# Substitutions in a minibinder against a streptococcal DUF4298 protein

The target is a DUF4298 domain-containing protein from Streptococcus.

Target sequence: MLPDDKKYIEELEAKYDQFKPKLDQLQTSLEVMQAAYQDYIDLRNFYASPKWFDMQEQDYQDVKCGILSQDQLYDLIGQHNHILGELLALSSQMYKHL

Starting binder sequence: HKLSPLGKKELHQRHLEKIELIDMAWIIALIVIPAVAKPNFKELGKKAKREGLTPEQIRKESGQVVGEAIEQGVKVFRKLEAEILAQ

In silico complex, binder last:
């Protein structure tokens, strides 16, 4: 093998070893999110419902109920909608390199 | 210092209003994407006929048209998002 060709392929192999695990992690994360997406639907619907406010007025000491805080579900929904933008931005790059 | 019951209700209402505005911003971005893509595909079609582009060249340039349109939609969304969150 020519020395310059050996160096070139070694550099590409290093890039493959670095990139492949990142792509695998993305694939797994997307599958997990798709499988769990009903939980997001339920939480978003709860926050938008009159039930959230009705329950927030109750005495809920000694109960794990951070989703009744003013900000926790708001922040979750905000993060979800921001991630939609990140997915579209990545999709744009992917289309540009088909 | 805790918010009064009226203050808590008002904050929750403002949160829901911001969520609705962000949702609308995504609908606007969705409309921008085809509005950008359609004229650029028309220009690609003219170029393909004029220059005799191969199927491979058309595929590559079509990907560029789609990618640019999505990028413009995301830019519109990000601008609207920043304005809404600054309220």

None of these binders has been made or assayed, and all structures and binding outcomes are computed predictions.

1. Carrying W26->L and I70->L, the design is predicted to bind far more strongly than the starting one. Binder L26 gives up the tryptophan's hydrogen bond to the backbone of target N81 and its contacts with G85 and L88, resting instead on N81 and L84. Binder L70 exchanges target L88 for S91 while keeping S92 and Y95. Further along the second helix, binder V74 reaches target A89, F77 meets target G85, and E81 hydrogen-bonds to target H82. Removing the bulky indole may let that helix settle closer, although neither substitution is tested alone. This variant becomes the current lead.

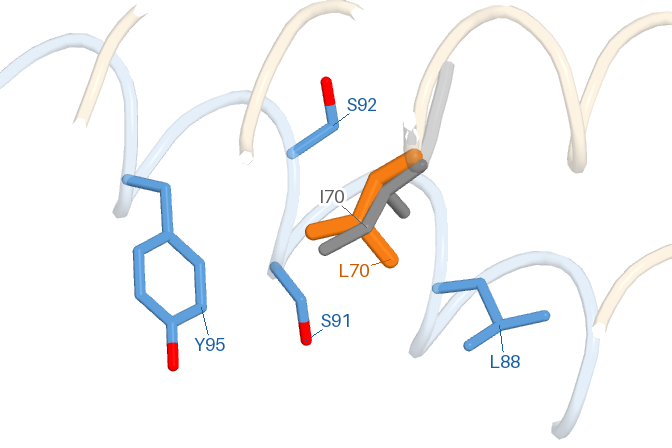
Binder I70->L beside target L88, S91, S92 and Y95, with the old side chain gray, the new one orange and target residues blue. Dashes in these pictures mark polar contacts in a single prediction; the text goes by what most predictions agree on, which may be fewer bonds.

2. If D23->E and E71->V are made, the binder is expected to bind about equally well. In the first helix, E23 preserves the salt bridge to target R44 but not the hydrogen bond to N81. In the second, V71 cannot pair with target K96 as the glutamate does, and only grazes it. Binder H12 also loses a hydrogen bond to target Y47. These losses appear tolerable, but neither substitution is kept.

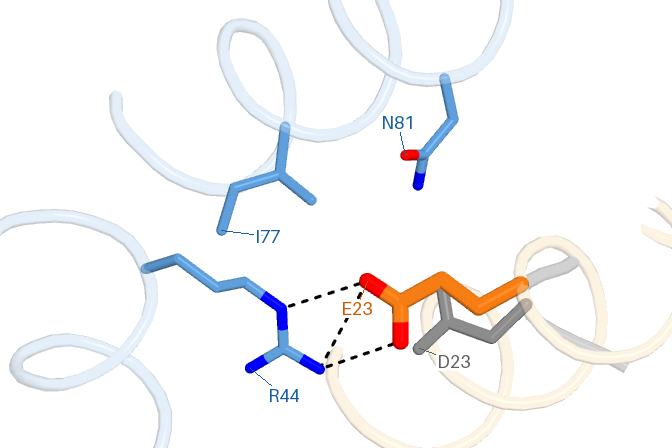
Binder D23->E with target R44, I77 and N81.

3. Predicted binding by the variant with P5->M, I22->T, R59->K and V66->A resembles that of the current lead. Near the binder's N-terminus, M5 lies against target F53 and E57, where proline only brushes F53. Binder T22 turns a packing contact with target N81 into a hydrogen bond, A66 still meets target Y95, and K59 just reaches target L98. The effects may be small or may cancel, and the current lead stands.

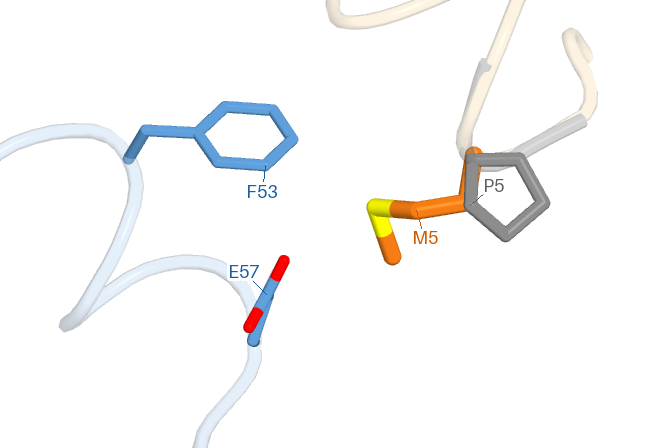
Binder P5->M with target F53 and E57.

4. Modelled binding after P5->I, K8->R, K9->D and F77->Y is weaker. Binder R8 adds hydrogen bonds to target Q56 and Y60, while I5 scarcely reaches the target. Binder D9 and Y77 retain their predecessors' contacts with target F53 and G85, respectively. The contacts do not explain the decline, though the charge reversal at position 9 is a possible cause. The set is discarded.

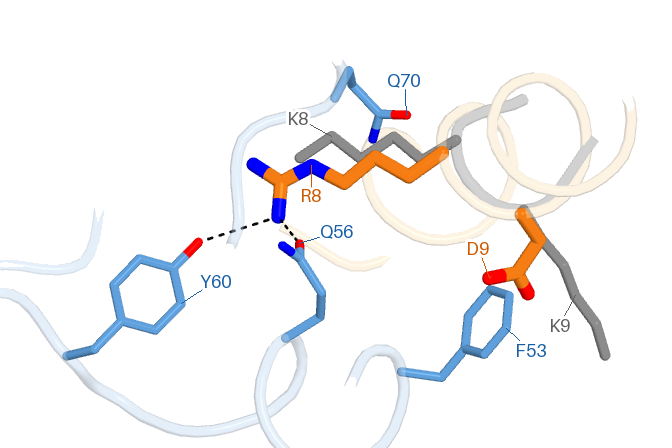
Binder K8->R and K9->D with target F53, Q56, Y60 and Q70.

5. Carrying G67->A and E81->R, the design is predicted to bind far more weakly than the current lead. Binder G67, in the second helix, approaches closely enough for its backbone to hydrogen-bond to target S92. Alanine keeps that bond but puts a methyl group against target Y95 and K96, where there may be too little room. Binder R81 still touches target H82 but lacks the glutamate's hydrogen bond. Neither is retained.

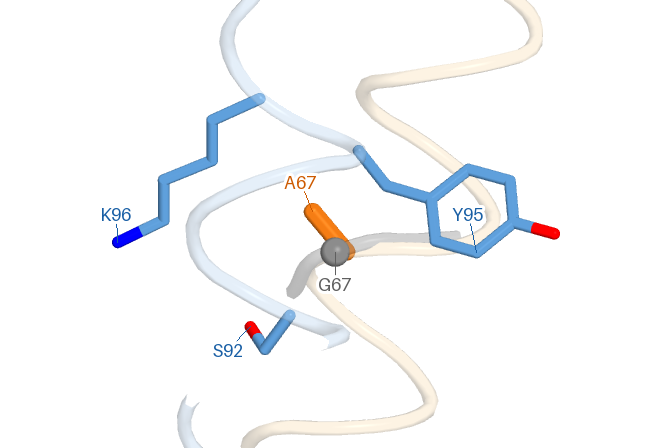
Binder G67->A with target S92, Y95 and K96.

6. If K9->D and E81->R are made, the binder is expected to bind worse. Binder D9 stays on target F53, and R81 again forfeits the hydrogen bond to target H82. Contacts from binder K8 to target Q70 and from binder I22 to target N81 also lapse. The decline is milder than in trial 5, which shares E81->R, suggesting that G67->A contributes to the larger loss there. The current lead is unchanged.

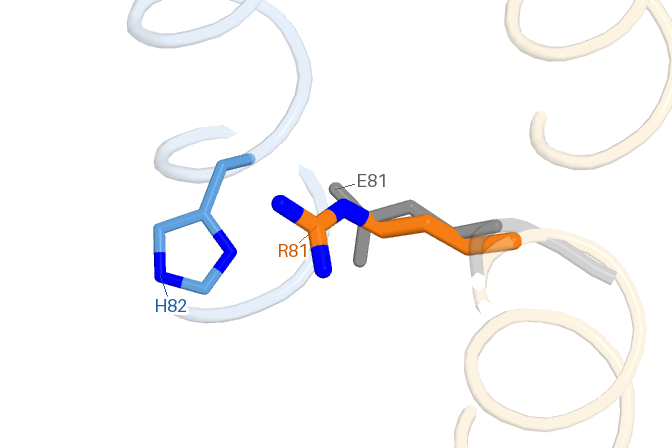
Binder E81->R with target H82.

7. Computed binding by the variant with V74->W and F77->Q trails that of the current lead by a wide margin. Binder V74 fits against target L88 and A89, whereas tryptophan lies over G85 and A89. Binder Q77 largely abandons the phenylalanine's contact with target G85. The salt bridge from binder R78 to target E86 and the hydrogen bond from binder E81 to target H82 both vanish, as though this end of the second helix were displaced. Both substitutions are dropped.

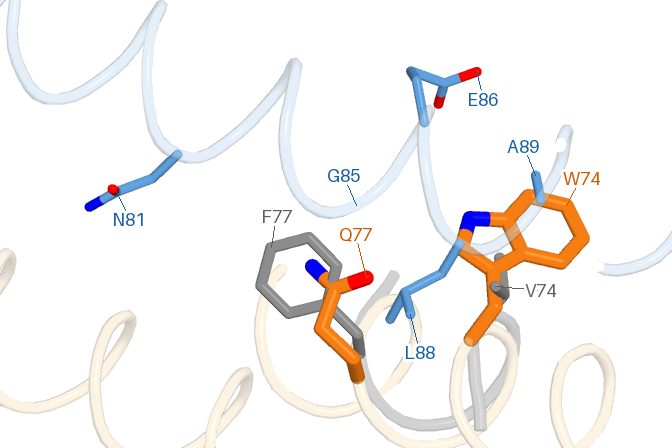
Binder V74->W and F77->Q with target N81, G85, E86, L88 and A89.

8. Predicted binding after H15->R, V74->T, F77->Y and E81->V is much weaker. In the first helix, R15 gains a salt bridge to target D71 but loses the histidine's hydrogen bond and packing with Y47. Binder T74 no longer meets target L88, V81 leaves target H82, and Y77 adds a hydrogen bond to the backbone of target N81. The new polar interactions apparently fail to repay these losses, and none of the substitutions is kept.

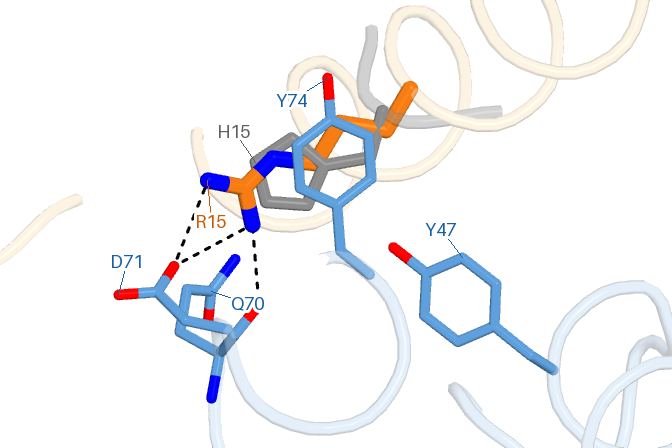
Binder H15->R with target Y47, Q70, D71 and Y74.

9. Carrying A37->L, G63->A, G67->A and E81->A, the design is a far weaker binder in the model. Binder position 37 makes no lasting target contact with either residue. Binder A63 presses on target Y95 and L98, which glycine only skims, and A67 adds packing against target S92, Y95 and K96. Binder A81 cannot hydrogen-bond to target H82. The added contacts may reflect crowding rather than a better fit, and the current lead remains.

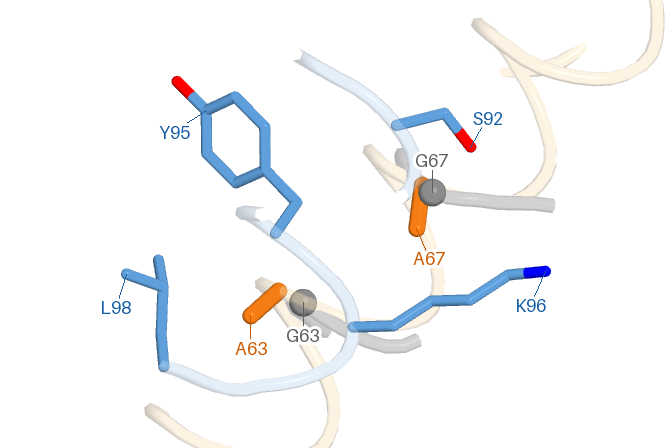
Binder G67->A and G63->A with target S92, Y95, K96 and L98.

10. If I22->V, P34->F, R59->K and E68->D are made, the binder is predicted to bind better. Binder D68 forms a salt bridge with target K96, which the longer glutamate hardly engages. The smaller V22 maintains contact with target N81, and K59 lightly touches target L98. Position 34 has no stable target contact before or after, but replacing a proline could steady the first helix. No single substitution can be credited, and all four pass into the current lead.

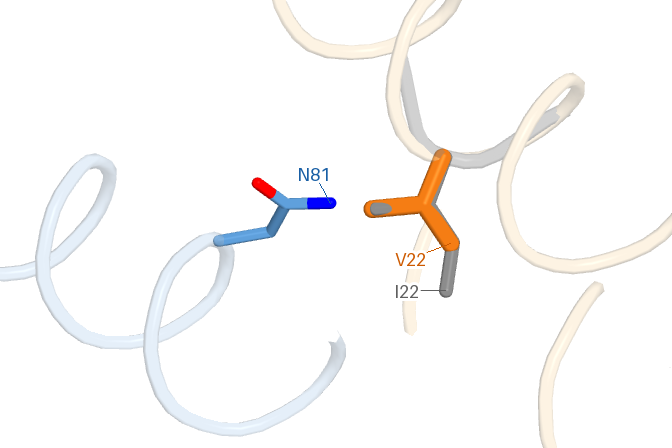
Binder I22->V with target N81.

11. Modelled binding by the variant with K8->R and D68->E resembles that of the current lead. Binder R8 keeps the contact with target Q70 and adds a hydrogen bond to Q56, while the return to E68 removes its salt bridge to target K96. Either the changes offset each other or that bridge accounts for little of the gain in trial 10. The current lead retains K8 and D68.

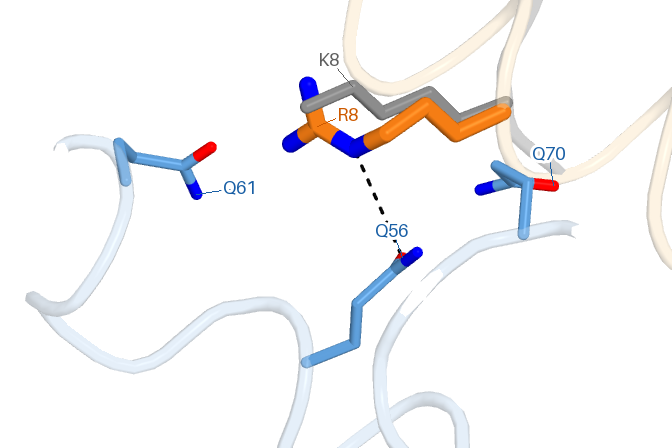
Binder K8->R with target Q56, Q61 and Q70.

12. Computed binding after H15->W, V66->W, G67->S and D68->Q is far weaker. Binder W15 contacts target Q70, D71 and Y74 but lacks the histidine's hydrogen bonds, and binder H12 loses a hydrogen bond to target Y47. Binder W66 remains on target Y95. Binder S67 adds hydrogen bonding to target S92 and leans on Y95 and K96, while the neutral Q68 disengages from target K96. Disruption around Y47 and crowding at position 67 are both plausible causes. The variant is set aside.

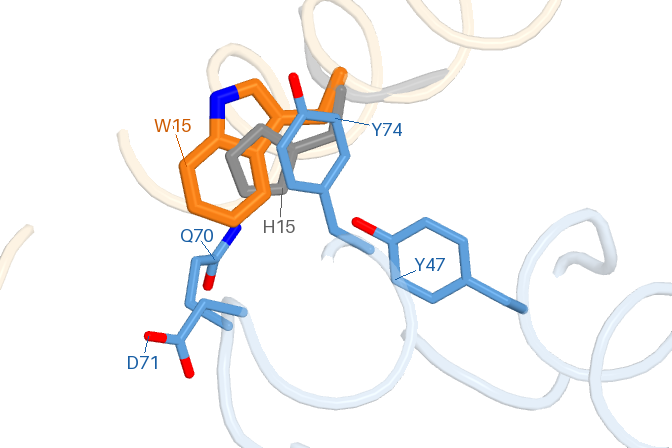
Binder H15->W with target Y47, Q70, D71 and Y74.

13. Carrying D23->N and F77->S, the design is expected to bind more weakly than the current lead. Binder N23 hydrogen-bonds to target N81 just as the aspartate does. The small S77, however, loses target G85, and binder V22 slips off target N81. A glycine leaves an exposed patch on a helix that an aromatic ring can cover, so losing the ring is a reasonable explanation, though the lost charge may also matter. Neither is adopted.

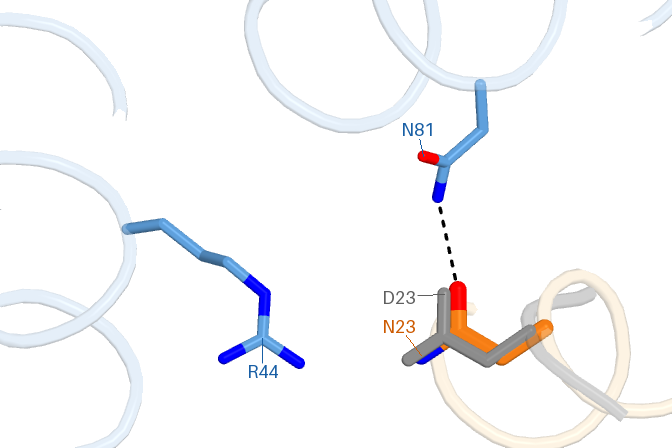
Binder D23->N with target R44 and N81.

14. If K8->I, K59->L, E71->Q and E81->I are made, the binder is predicted to bind worse. Binder I8 moves from target Q70 to W52 and Q56, and L59 loses a marginal contact with target L98. Binder Q71 reduces the salt bridge with target K96 to a hydrogen bond, and I81 offers no partner for target H82. Binder D23 also releases target N81. Since trial 2 tolerates the loss of E71, position 81 is the likelier of the two glutamate sites to matter. The current lead stays.

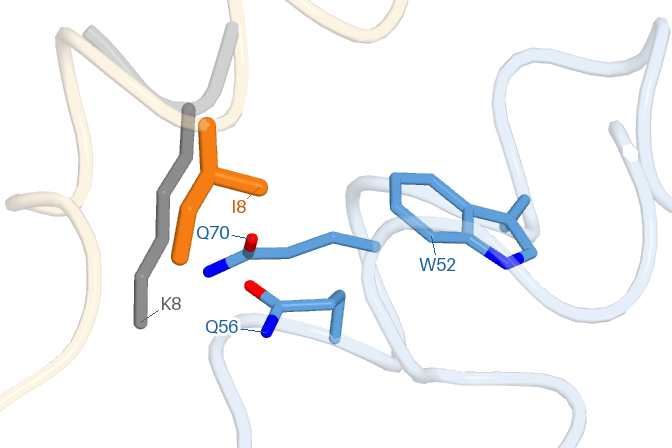
Binder K8->I with target W52, Q56 and Q70.

15. Predicted binding by the variant with H15->F and G67->Y falls far behind that of the current lead. Binder F15 rests on target Q70 and Y74, but its ring has no polar atoms to bond with Y47 or the Q70 backbone. Binder Y67 loses the backbone hydrogen bond to target S92, and binder Q64 and D68 both let go of target K96, consistent with a large side chain wedging the helices apart. Both substitutions are rejected.

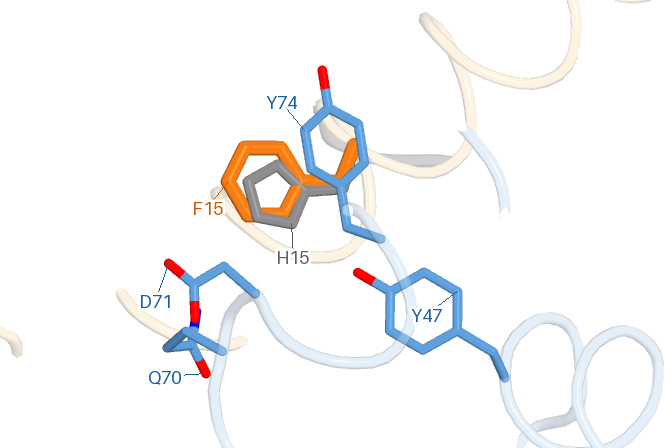
Binder H15->F with target Y47, Q70, D71 and Y74.

16. Modelled binding after V22->I, T54->S, G63->A and G67->A is weaker. Binder I22 meets target N81 as valine does, and loop position 54 stays clear of the interface. The alanines again add contacts around target Y95, while binder Q64 and D68 lose their hold on target K96. Because binder H15 and E81 are unchanged here, the result strengthens the inference that this stretch of the second helix has little room for side chains. Nothing is carried forward.

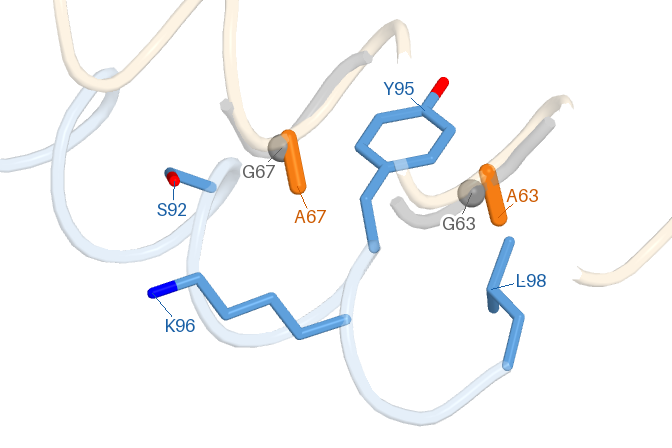
Binder G67->A and G63->A with target S92, Y95, K96 and L98.

17. Carrying H12->M and V74->F, the design is predicted to bind more weakly than the current lead. Binder M12 sits among target Y47, W52 and F53 but lacks the histidine's hydrogen bonds to Y47. Binder F74 leaves target L88 for G85 and E86 while keeping A89, and the salt bridge from binder R78 to target E86 breaks, as it does in trial 7. Either change could be responsible, and neither is kept.

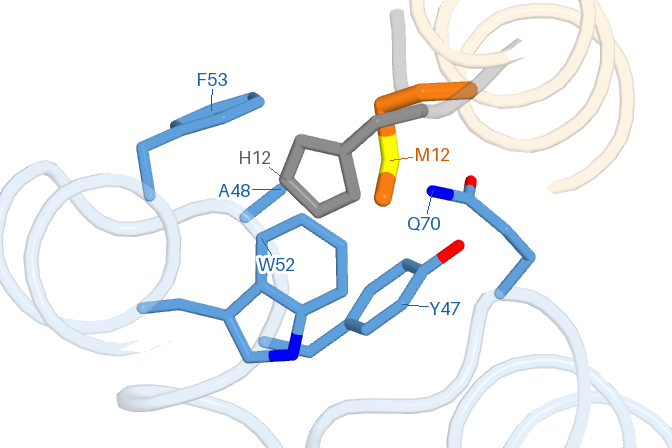
Binder H12->M with target Y47, A48, W52, F53 and Q70.

The best design overall is that of trial 10, which combines I22->V, W26->L, P34->F, R59->K, E68->D and I70->L. It is predicted to bind far better than the starting design, and its interface is modelled with confidence.

Final binder sequence: HKLSPLGKKELHQRHLEKIELVDMALIIALIVIFAVAKPNFKELGKKAKREGLTPEQIKKESGQVVGDALEQGVKVFRKLEAEILAQ

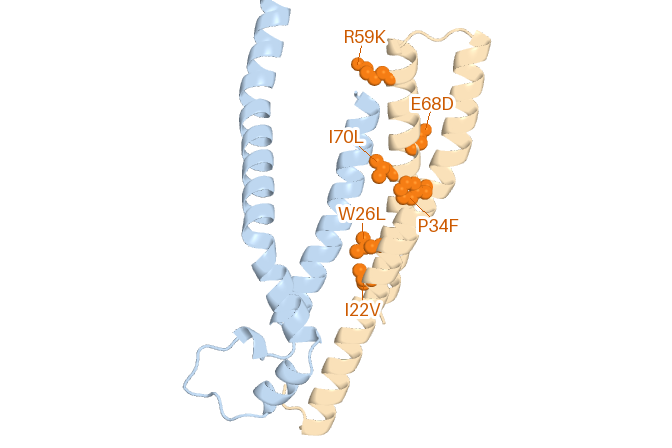
The final complex, with the target pale blue, the binder pale orange and side chains that differ from the start as orange spheres.

The predictions favor a binder that engages this target with two helices, although each positional preference is inferred from substitutions made in groups. On the first helix they favor histidines at 12 and 15, which combine ring packing with hydrogen bonds to target Y47. Binder L16 and I19, never varied, add nonpolar contact with the same tyrosine. Positions 22 and 23, facing target N81, appear to accept modest changes. Leucines at 26 and 70, facing target L84 and Y95 respectively, together give the largest predicted gain.

On the second helix, the predictions favor glycine at 67 against target S92, and possibly at 63, a compact nonpolar residue at 74 against target L88 and A89, and phenylalanine at 77 over target G85. Polar contacts flank this core: binder Q64, D68 and E71 engage target K96, R78 pairs with target E86, and E81 bonds to target H82. Every variant replacing binder H15, G67, V74, F77 or E81 has weaker predicted binding, as do both with aspartate at 9. Added bulk at 67 or 74 is best avoided, even when it creates new contacts.